Researcher: Which surface of the target, a PaaI family thioesterase from Oceanospirillaceae, does this antibody Fv cover?

Target sequence: MKIERVSEGEAVLTMPFFEEYAQGAGLMHGGALTALADTAVAMAIKSVLPEGTHFGTIALESRFLSAVRQGWVTAQANVISREGRDLVGHATVFDDQQQPVIEFESRFRVARRQNHQSV

Starting design: VH: EVTLKESGPALVKPTQTLTLTCTFSGFSLSTNRMAVGWIRQPPGKALEWLANIYYDDKKYYNPSLKNRLTISKDTSKNQVVLTMTNMDPVDTATYYCARMGGLGFSVWGQGTMVTVSS VL: DIQMTQSPSSLSASVGDRVTITCLASEDIDFSLAWYQQKPGKAPKLLIYAADILRSGVPSRFSGSGSGTDYTLTISSLQPEDFATYYCQQNFTQIITFGGGTKVEIK

Predicted structure:
Amino acid sequence: MKIERVSEGEAVLTMPFFEEYAQGAGLMHGGALTALADTAVAMAIKSVLPEGTHFGTIALESRFLSAVRQGWVTAQANVISREGRDLVGHATVFDDQQQPVIEFESRFRVARRQNHQSV
Amino acid sequence: EVTLKESGPALVKPTQTLTLTCTFSGFSLSTNRMAVGWIRQPPGKALEWLANIYYDDKKYYNPSLKNRLTISKDTSKNQVVLTMTNMDPVDTATYYCARMGGLGFSVWGQGTMVTVSS
Amino acid sequence: DIQMTQSPSSLSASVGDRVTITCLASEDIDFSLAWYQQKPGKAPKLLIYAADILRSGVPSRFSGSGSGTDYTLTISSLQPEDFATYYCQQNFTQIITFGGGTKVEIK
Repeated sequence: MKIERVSEGEAVLTMPFFEEYAQGAGLMHGGALTALADTAVAMAIKSVLPEGTHFGTIALESRFLSAVRQGWVTAQANVISREGRDLVGHATVFDDQQQPVIEFESRFRVARRQNHQSV
Repeated sequence: EVTLKESGPALVKPTQTLTLTCTFSGFSLSTNRMAVGWIRQPPGKALEWLANIYYDDKKYYNPSLKNRLTISKDTSKNQVVLTMTNMDPVDTATYYCARMGGLGFSVWGQGTMVTVSS
Repeated sequence: DIQMTQSPSSLSASVGDRVTITCLASEDIDFSLAWYQQKPGKAPKLLIYAADILRSGVPSRFSGSGSGTDYTLTISSLQPEDFATYYCQQNFTQIITFGGGTKVEIK
């Protein structure tokens, strides 16, 4: 995975098609596409949180729209909303012809900050 | 590249219903899964949040104005509409629409002045 | 909902001064605070989000700090273009609230 941009609640990541990620019929594995989307959302979420903030995924959904046989995929992620310690992020993964192949959404919970020891 | 623009009447009489339209470009509620909100500012006064609408049609309203406000969207037209009933001279303000994300209102329209008088 | 108390309501300062504006939330908002700058006749502009993160293109003389209920915007060396009204805003919940604003005027 390559990070193209992370700023202000947005993230763009790219990933090439590799045969080792292929499933039957020579298609890119849905799990790899989901991992790219999830990583992109996590980076977008991190970009709107103070440095050192811990957060974890509490739910996610991936909807597969079309297949990828070759080339590159791009995940474009945004932070959607916040409610208390819960943040929601979304990503669309596009193929190299800019067609959406995955719609992805995940919910994160921000951990309470702990007292820090002097270092 | 992300822009929003407010449209609607400049003058409204007391008791009438105000309808404002926000037209935006450079993003889509369906594709980018964002929210659009409305904020007003009476002349010389502070900003007051009115309502937000999200891509999934979730709606949130300022509790003090909830009974007077309705927000809706037309995703195919990239439009969000705010309706405010029973207008009063104290509602005279500049009305803004803005894109809402996890970081706040990142992009604002230029605003539209609405005067409420007889 | 969460009340945001901003102080002072106005201040006068000279170019080069250090300016501090405070925002007090009625409950812990866990760094979910934004700062806006508004010049006369213009829409507000987002400067700082997540309490202390500068938006791209915002000058480094602006900084945000704070935690819990207490937050501060600081301008380390005031410039002529910084004379404006500043607002804080919490987005910890979906019911959004703004502070009352701080007008920074030339002395």

Modeller: Mainly a stretch of strands and the neighbouring loops, plus a little helix, where hydrophobic patches lie among acidic and basic side chains. All structures and binding effects here come from computation rather than measurement. HC and LC mark the binder's heavy and light chains, numbered sequentially along each; unprefixed contacts belong to the target.

Researcher: The first round pairs LC Asp30 to Gln with LC Phe31 to Trp. The aspartate forms salt bridges with target Arg82 and Arg85, and the phenylalanine rests against Pro50 and Arg113. Is the pair a predicted improvement?

Modeller: No, a step backward, so the start remains the working design. Tryptophan keeps the same partners, but glutamine only grazes the basic patch. Losing the negative charge is the likely cost, though the two substitutions aren't separated.

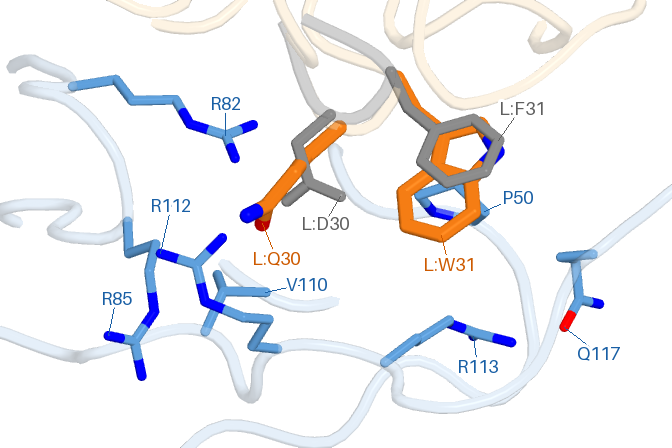
LC Asp30 to Gln and LC Phe31 to Trp near target Pro50, Arg82, Arg85 and Arg113, with old side chains gray, new ones orange and target residues blue. Dashes in these pictures mark polar contacts in a single prediction; the discussion ignores those that don't recur across predictions.

Researcher: LC Ile96, in CDR-L3, has no lasting target contact. What happens to binding if it becomes Lys?

Modeller: Predicted binding improves, and the lysine is carried forward. It only brushes target Arg82, while a few contacts disappear elsewhere, including LC Ser32's hydrogen bond to that arginine. The contacts don't explain the gain.

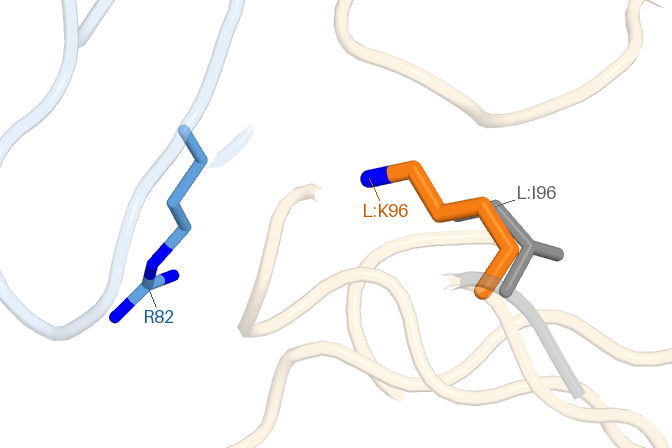
LC Ile96 to Lys beside target Arg82.

Researcher: In CDR-L1, LC Asp28 forms a salt bridge with target Arg112, and LC Ser32 lies against Arg82. True or false: LC Asp28 to Pro with LC Ser32 to Gly changes binding very little.

Modeller: False; modelled binding deteriorates, and both are dropped. Proline loses the salt bridge, glycine scarcely reaches Arg82, and HC Arg33 lets go of Ile80 and Glu105. Lost charge, lost packing or an altered loop shape could each contribute.

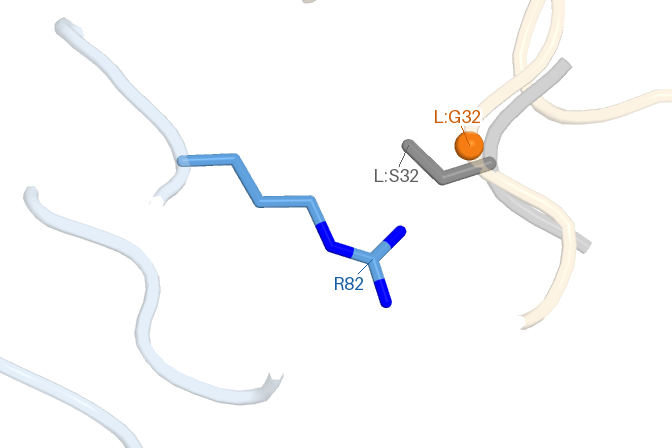
LC Ser32 to Gly beside target Arg82.

Researcher: LC Gln94, in CDR-L3, sits against target Glu83 and hydrogen-bonds to it through its own backbone. Is LC Gln94 to His expected to beat the working design?

Modeller: No, they are roughly equal, so glutamine stays. Histidine keeps those contacts and adds a side-chain hydrogen bond to Glu83. Some packing appears elsewhere, but HC Arg33 loses its Glu105 salt bridge, so the changes may cancel.

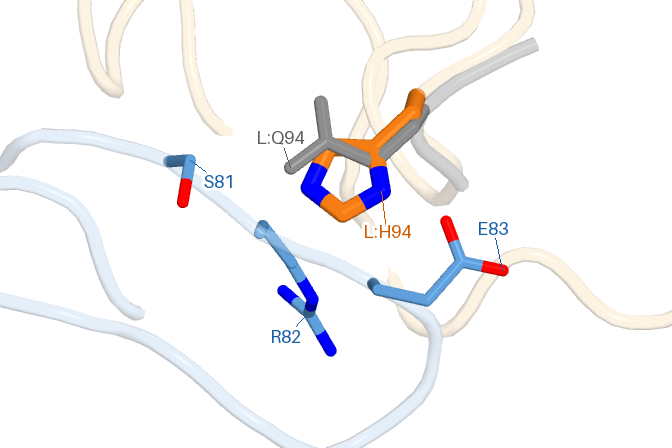
LC Gln94 to His with target Ser81, Arg82 and Glu83.

Researcher: HC Tyr54, in CDR-H2, covers target Ile80 and Ser81. What happens with HC Tyr54 to Gly?

Modeller: Binding is predicted to weaken, so tyrosine stays. Glycine makes no stable contact, although HC Tyr55 now meets Ile80. Removing the side chain probably leaves this strand less covered and may loosen the loop.

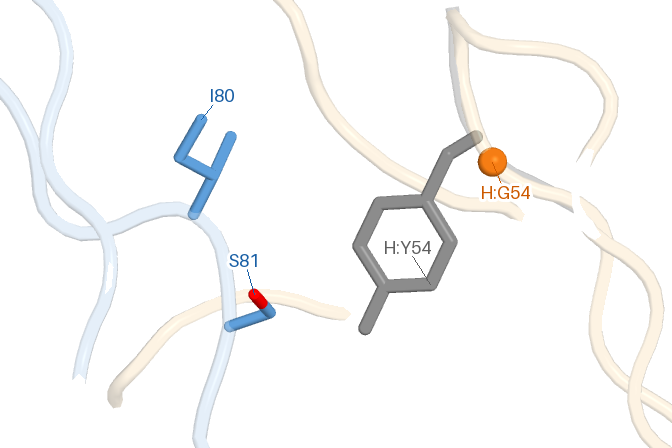
HC Tyr54 to Gly with target Ile80 and Ser81.

Researcher: LC Ser32 still rests on target Arg82. True or false: LC Ser32 to Ala makes little difference.

Modeller: False; computed binding improves, and alanine joins the working design. It lies against Arg82 too. Serine had already lost its hydrogen bond there, so alanine plausibly preserves the packing without burying an unpaired hydroxyl. The glycine tried earlier lacks the methyl group for that packing.

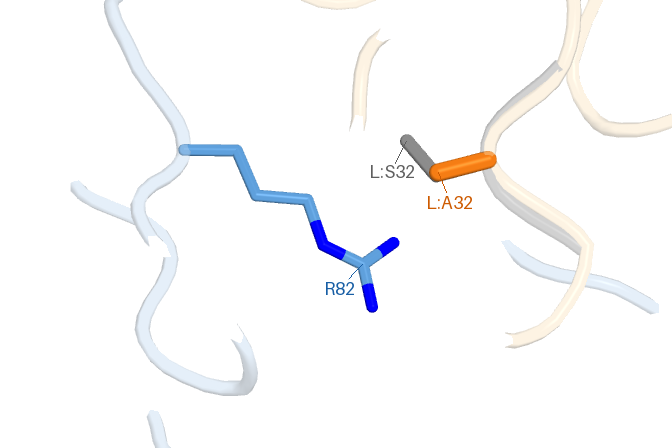
LC Ser32 to Ala beside target Arg82.

Researcher: HC Arg33, in CDR-H1, touches target Ile80 and His90, hydrogen-bonds to the histidine, and forms salt bridges with Glu103 and Glu105. Is HC Arg33 to Ser a predicted improvement?

Modeller: No, it is a setback, and arginine is retained. Serine keeps the His90 contacts but loses Ile80 and the salt bridges, while HC Asp56 now sits near the similarly charged Glu105. This acidic patch appears to favor a long, positive side chain.

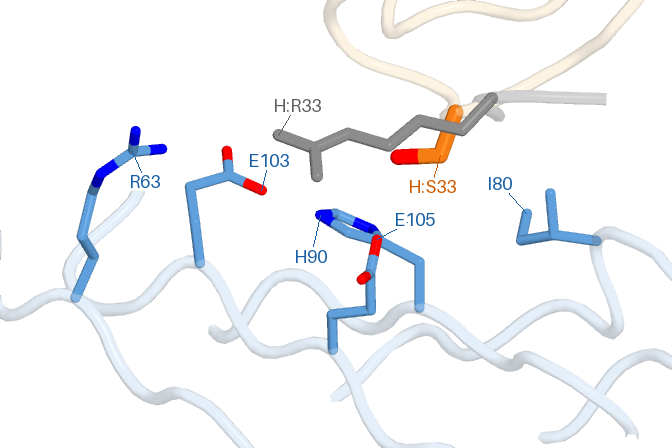
HC Arg33 to Ser among target Arg63, Ile80, His90, Glu103 and Glu105.

Researcher: Neither HC Gly104 in CDR-H3 nor LC Asp52 in CDR-L2 consistently touches the target. What happens if we combine HC Gly104 to Thr with LC Asp52 to Val?

Modeller: Predicted binding improves, and both are carried forward. Threonine has no regular contact, and valine just skims Pro50. Elsewhere, HC Tyr54 and HC Tyr55 settle onto Ile80 and HC Leu103 onto Val79, while a few other contacts lapse. The benefit may be an indirect shift in fit, and neither substitution can be credited alone.

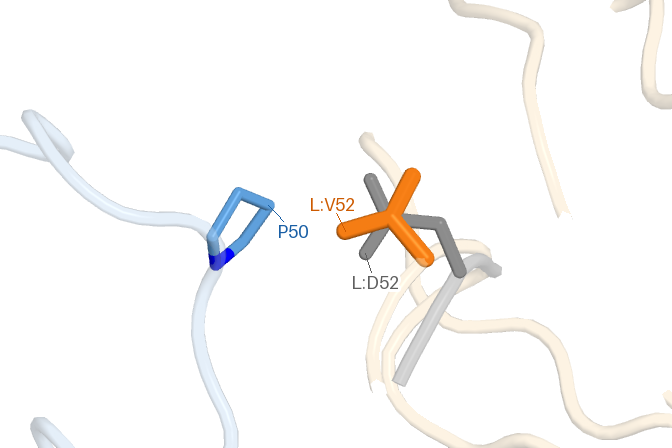
LC Asp52 to Val near target Pro50.

Researcher: The framework residue LC Tyr49 lies against target Glu8 and Val48. True or false: LC Tyr49 to Phe hardly changes binding.

Modeller: True in the predictions, so tyrosine stays. Phenylalanine meets the same residues, suggesting that the hydroxyl adds little in this design.

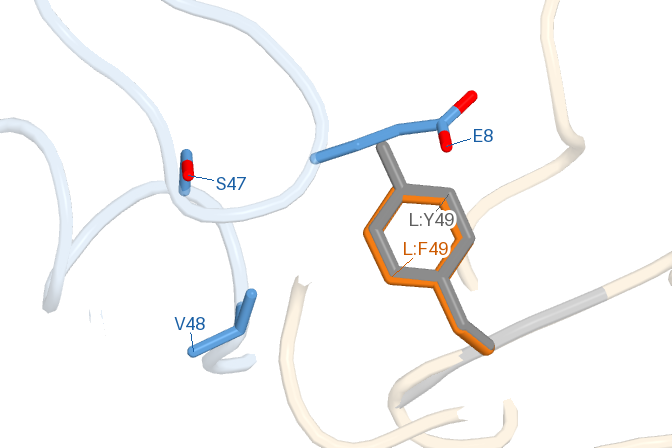
LC Tyr49 to Phe with target Glu8, Ser47 and Val48.

Researcher: LC Phe31, in CDR-L1, contacts target Pro50 and Arg113. Is LC Phe31 to Met expected to bind better?

Modeller: No, about equally, and it isn't adopted. Methionine keeps both partners, and LC Asp30 gains packing against Arg85. A flexible hydrophobic side chain seems able to replace the ring.

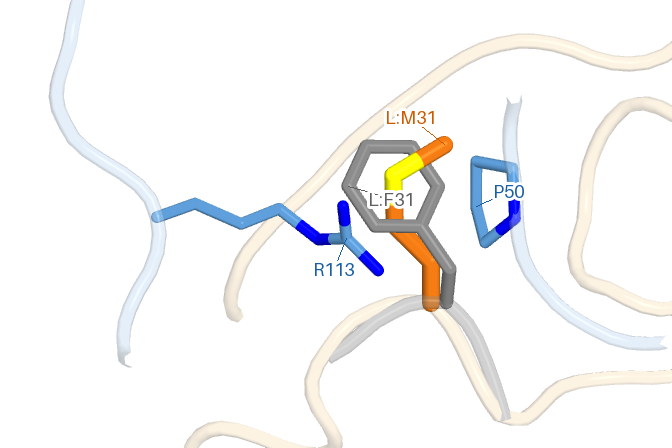
LC Phe31 to Met with target Pro50 and Arg113.

Researcher: LC Thr93, in CDR-L3, leans on target Glu83. What does LC Thr93 to Ser do?

Modeller: Very little to predicted binding, so threonine remains. Serine makes only glancing contact with Arg82 and Glu83, which suggests that threonine's methyl group is a minor contributor.

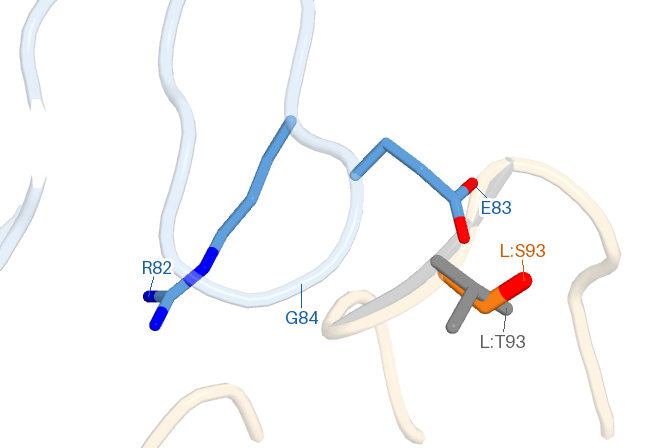
LC Thr93 to Ser near target Arg82, Glu83 and Gly84.

Researcher: LC Ser56, in CDR-L2, just grazes target Glu8. True or false: LC Ser56 to Thr leaves binding much the same.

Modeller: True, as modelled, and serine stays. Threonine's contact with Glu8 is just as faint, so its extra methyl probably has nothing to fill.

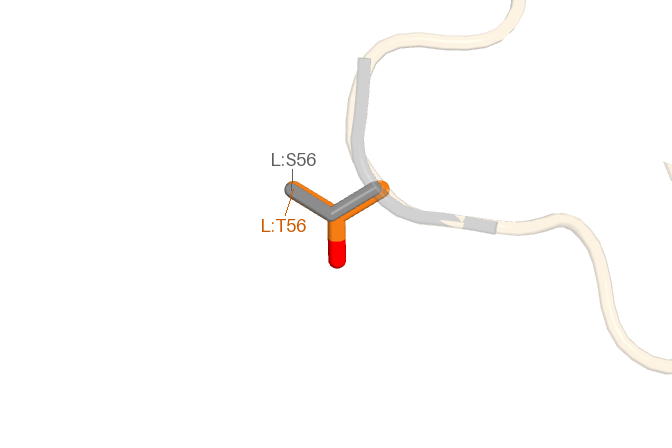
LC Ser56 to Thr, with no target residue near enough to be drawn.

Researcher: HC Asn32, in CDR-H1, lightly touches target Asn78. Is HC Asn32 to Phe a predicted step forward?

Modeller: No, it is roughly level and isn't kept. Its backbone hydrogen-bonds to Asn78, and HC Gly102 gains a backbone bond with Glu8. The ring itself finds no packing partner, which may be why the bulk doesn't help.

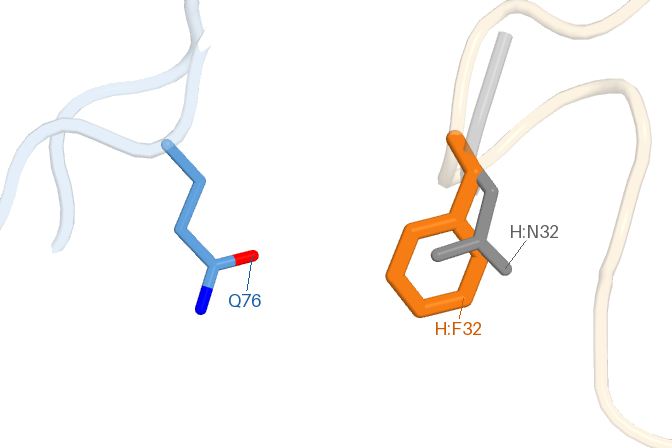
HC Asn32 to Phe near target Gln76.

Researcher: HC Tyr54 covers target Ile80 and Ser81, while LC Ser56 brushes Glu8. What happens with HC Tyr54 to Arg plus LC Ser56 to Asp?

Modeller: Computed binding is roughly unchanged, and neither is adopted. Arginine only skims Ile80 and Ser81, and aspartate skims Ser7. Given glycine's poorer result, a long side chain may be enough at HC position 54, though the paired substitutions could mask each other.

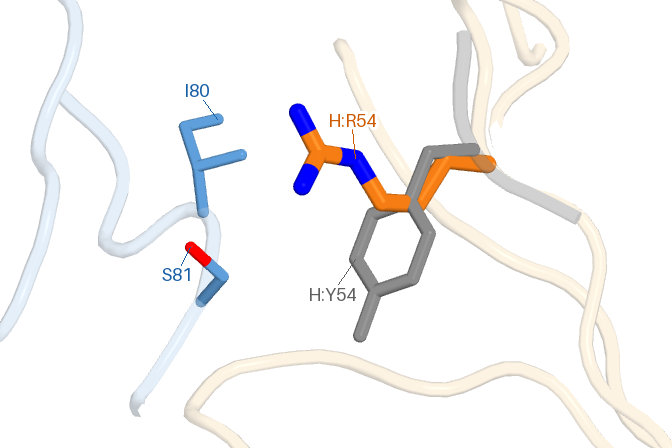
HC Tyr54 to Arg with target Ile80 and Ser81.

Researcher: LC Phe92, in CDR-L3, rests on target Arg82 and Gly84, with a backbone-to-backbone hydrogen bond to the glycine. True or false: LC Phe92 to Trp has little effect.

Modeller: True for predicted binding, so phenylalanine stays. Tryptophan keeps those contacts and reaches Arg85. Other contacts appear too, but LC Asp30 loses its Arg82 salt bridge, possibly offsetting them.

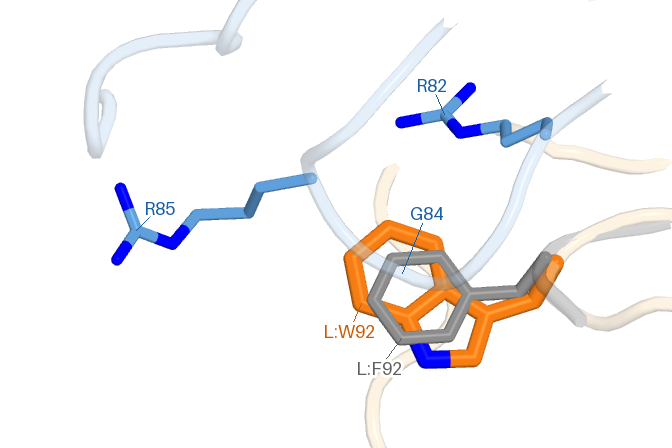
LC Phe92 to Trp with target Arg82, Gly84 and Arg85.

Researcher: HC Met34, in CDR-H1, scarcely reaches target Glu10. Is HC Met34 to Gly predicted to improve on the working design?

Modeller: No, it comes out about even, and methionine remains. Glycine brushes Ile80, HC Tyr55 gains a hydrogen bond to Glu105, and LC Ala32 loses its packing against Arg82. The methionine side chain seems to offer the interface little.

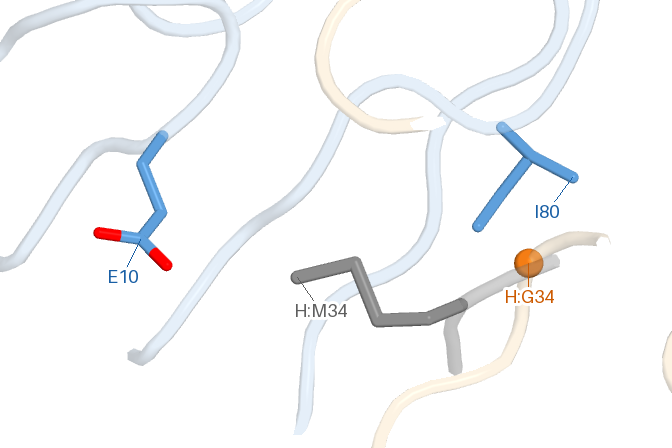
HC Met34 to Gly near target Glu10 and Ile80.

Researcher: Which design is best overall?

Modeller: The one carrying LC Ile96 to Lys, LC Ser32 to Ala, HC Gly104 to Thr and LC Asp52 to Val. It is predicted to be far better than the start, and its interface is modelled with confidence.

Final design: VH: EVTLKESGPALVKPTQTLTLTCTFSGFSLSTNRMAVGWIRQPPGKALEWLANIYYDDKKYYNPSLKNRLTISKDTSKNQVVLTMTNMDPVDTATYYCARMGGLTFSVWGQGTMVTVSS VL: DIQMTQSPSSLSASVGDRVTITCLASEDIDFALAWYQQKPGKAPKLLIYAAVILRSGVPSRFSGSGSGTDYTLTISSLQPEDFATYYCQQNFTQIKTFGGGTKVEIK

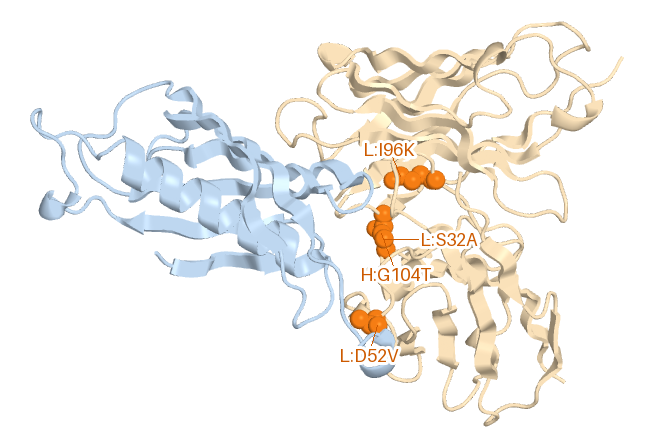
The whole final complex, with the target pale blue, the binder pale orange and side chains that differ from the start as orange spheres.

Researcher: So what does this target want from a binder?

Modeller: The predictions favor complementary charges: a long, positive HC Arg33 facing target Glu103 and His90, and probably a negative LC Asp30 among Arg82, Arg85 and Arg113. They also favor a small, nonpolar LC Ala32 against Arg82 and a substantial side chain, such as tyrosine, at HC position 54 over Ile80 and Ser81.

Further packing comes from HC Tyr55 and HC Leu103, neither of which is varied, and from three tolerant LC positions: 31 accepts Phe or Met, 49 Tyr or Phe, and 92 Phe or Trp. LC Lys96 and the pairing of HC Thr104 with LC Val52 are favored despite little direct contact.

The predictions argue against shortening HC Arg33 to serine, stripping HC Tyr54 to glycine and, less certainly, removing the CDR-L1 aspartates. Extra bulk at lightly touching positions, such as HC 32 and LC 56, brings no expected gain.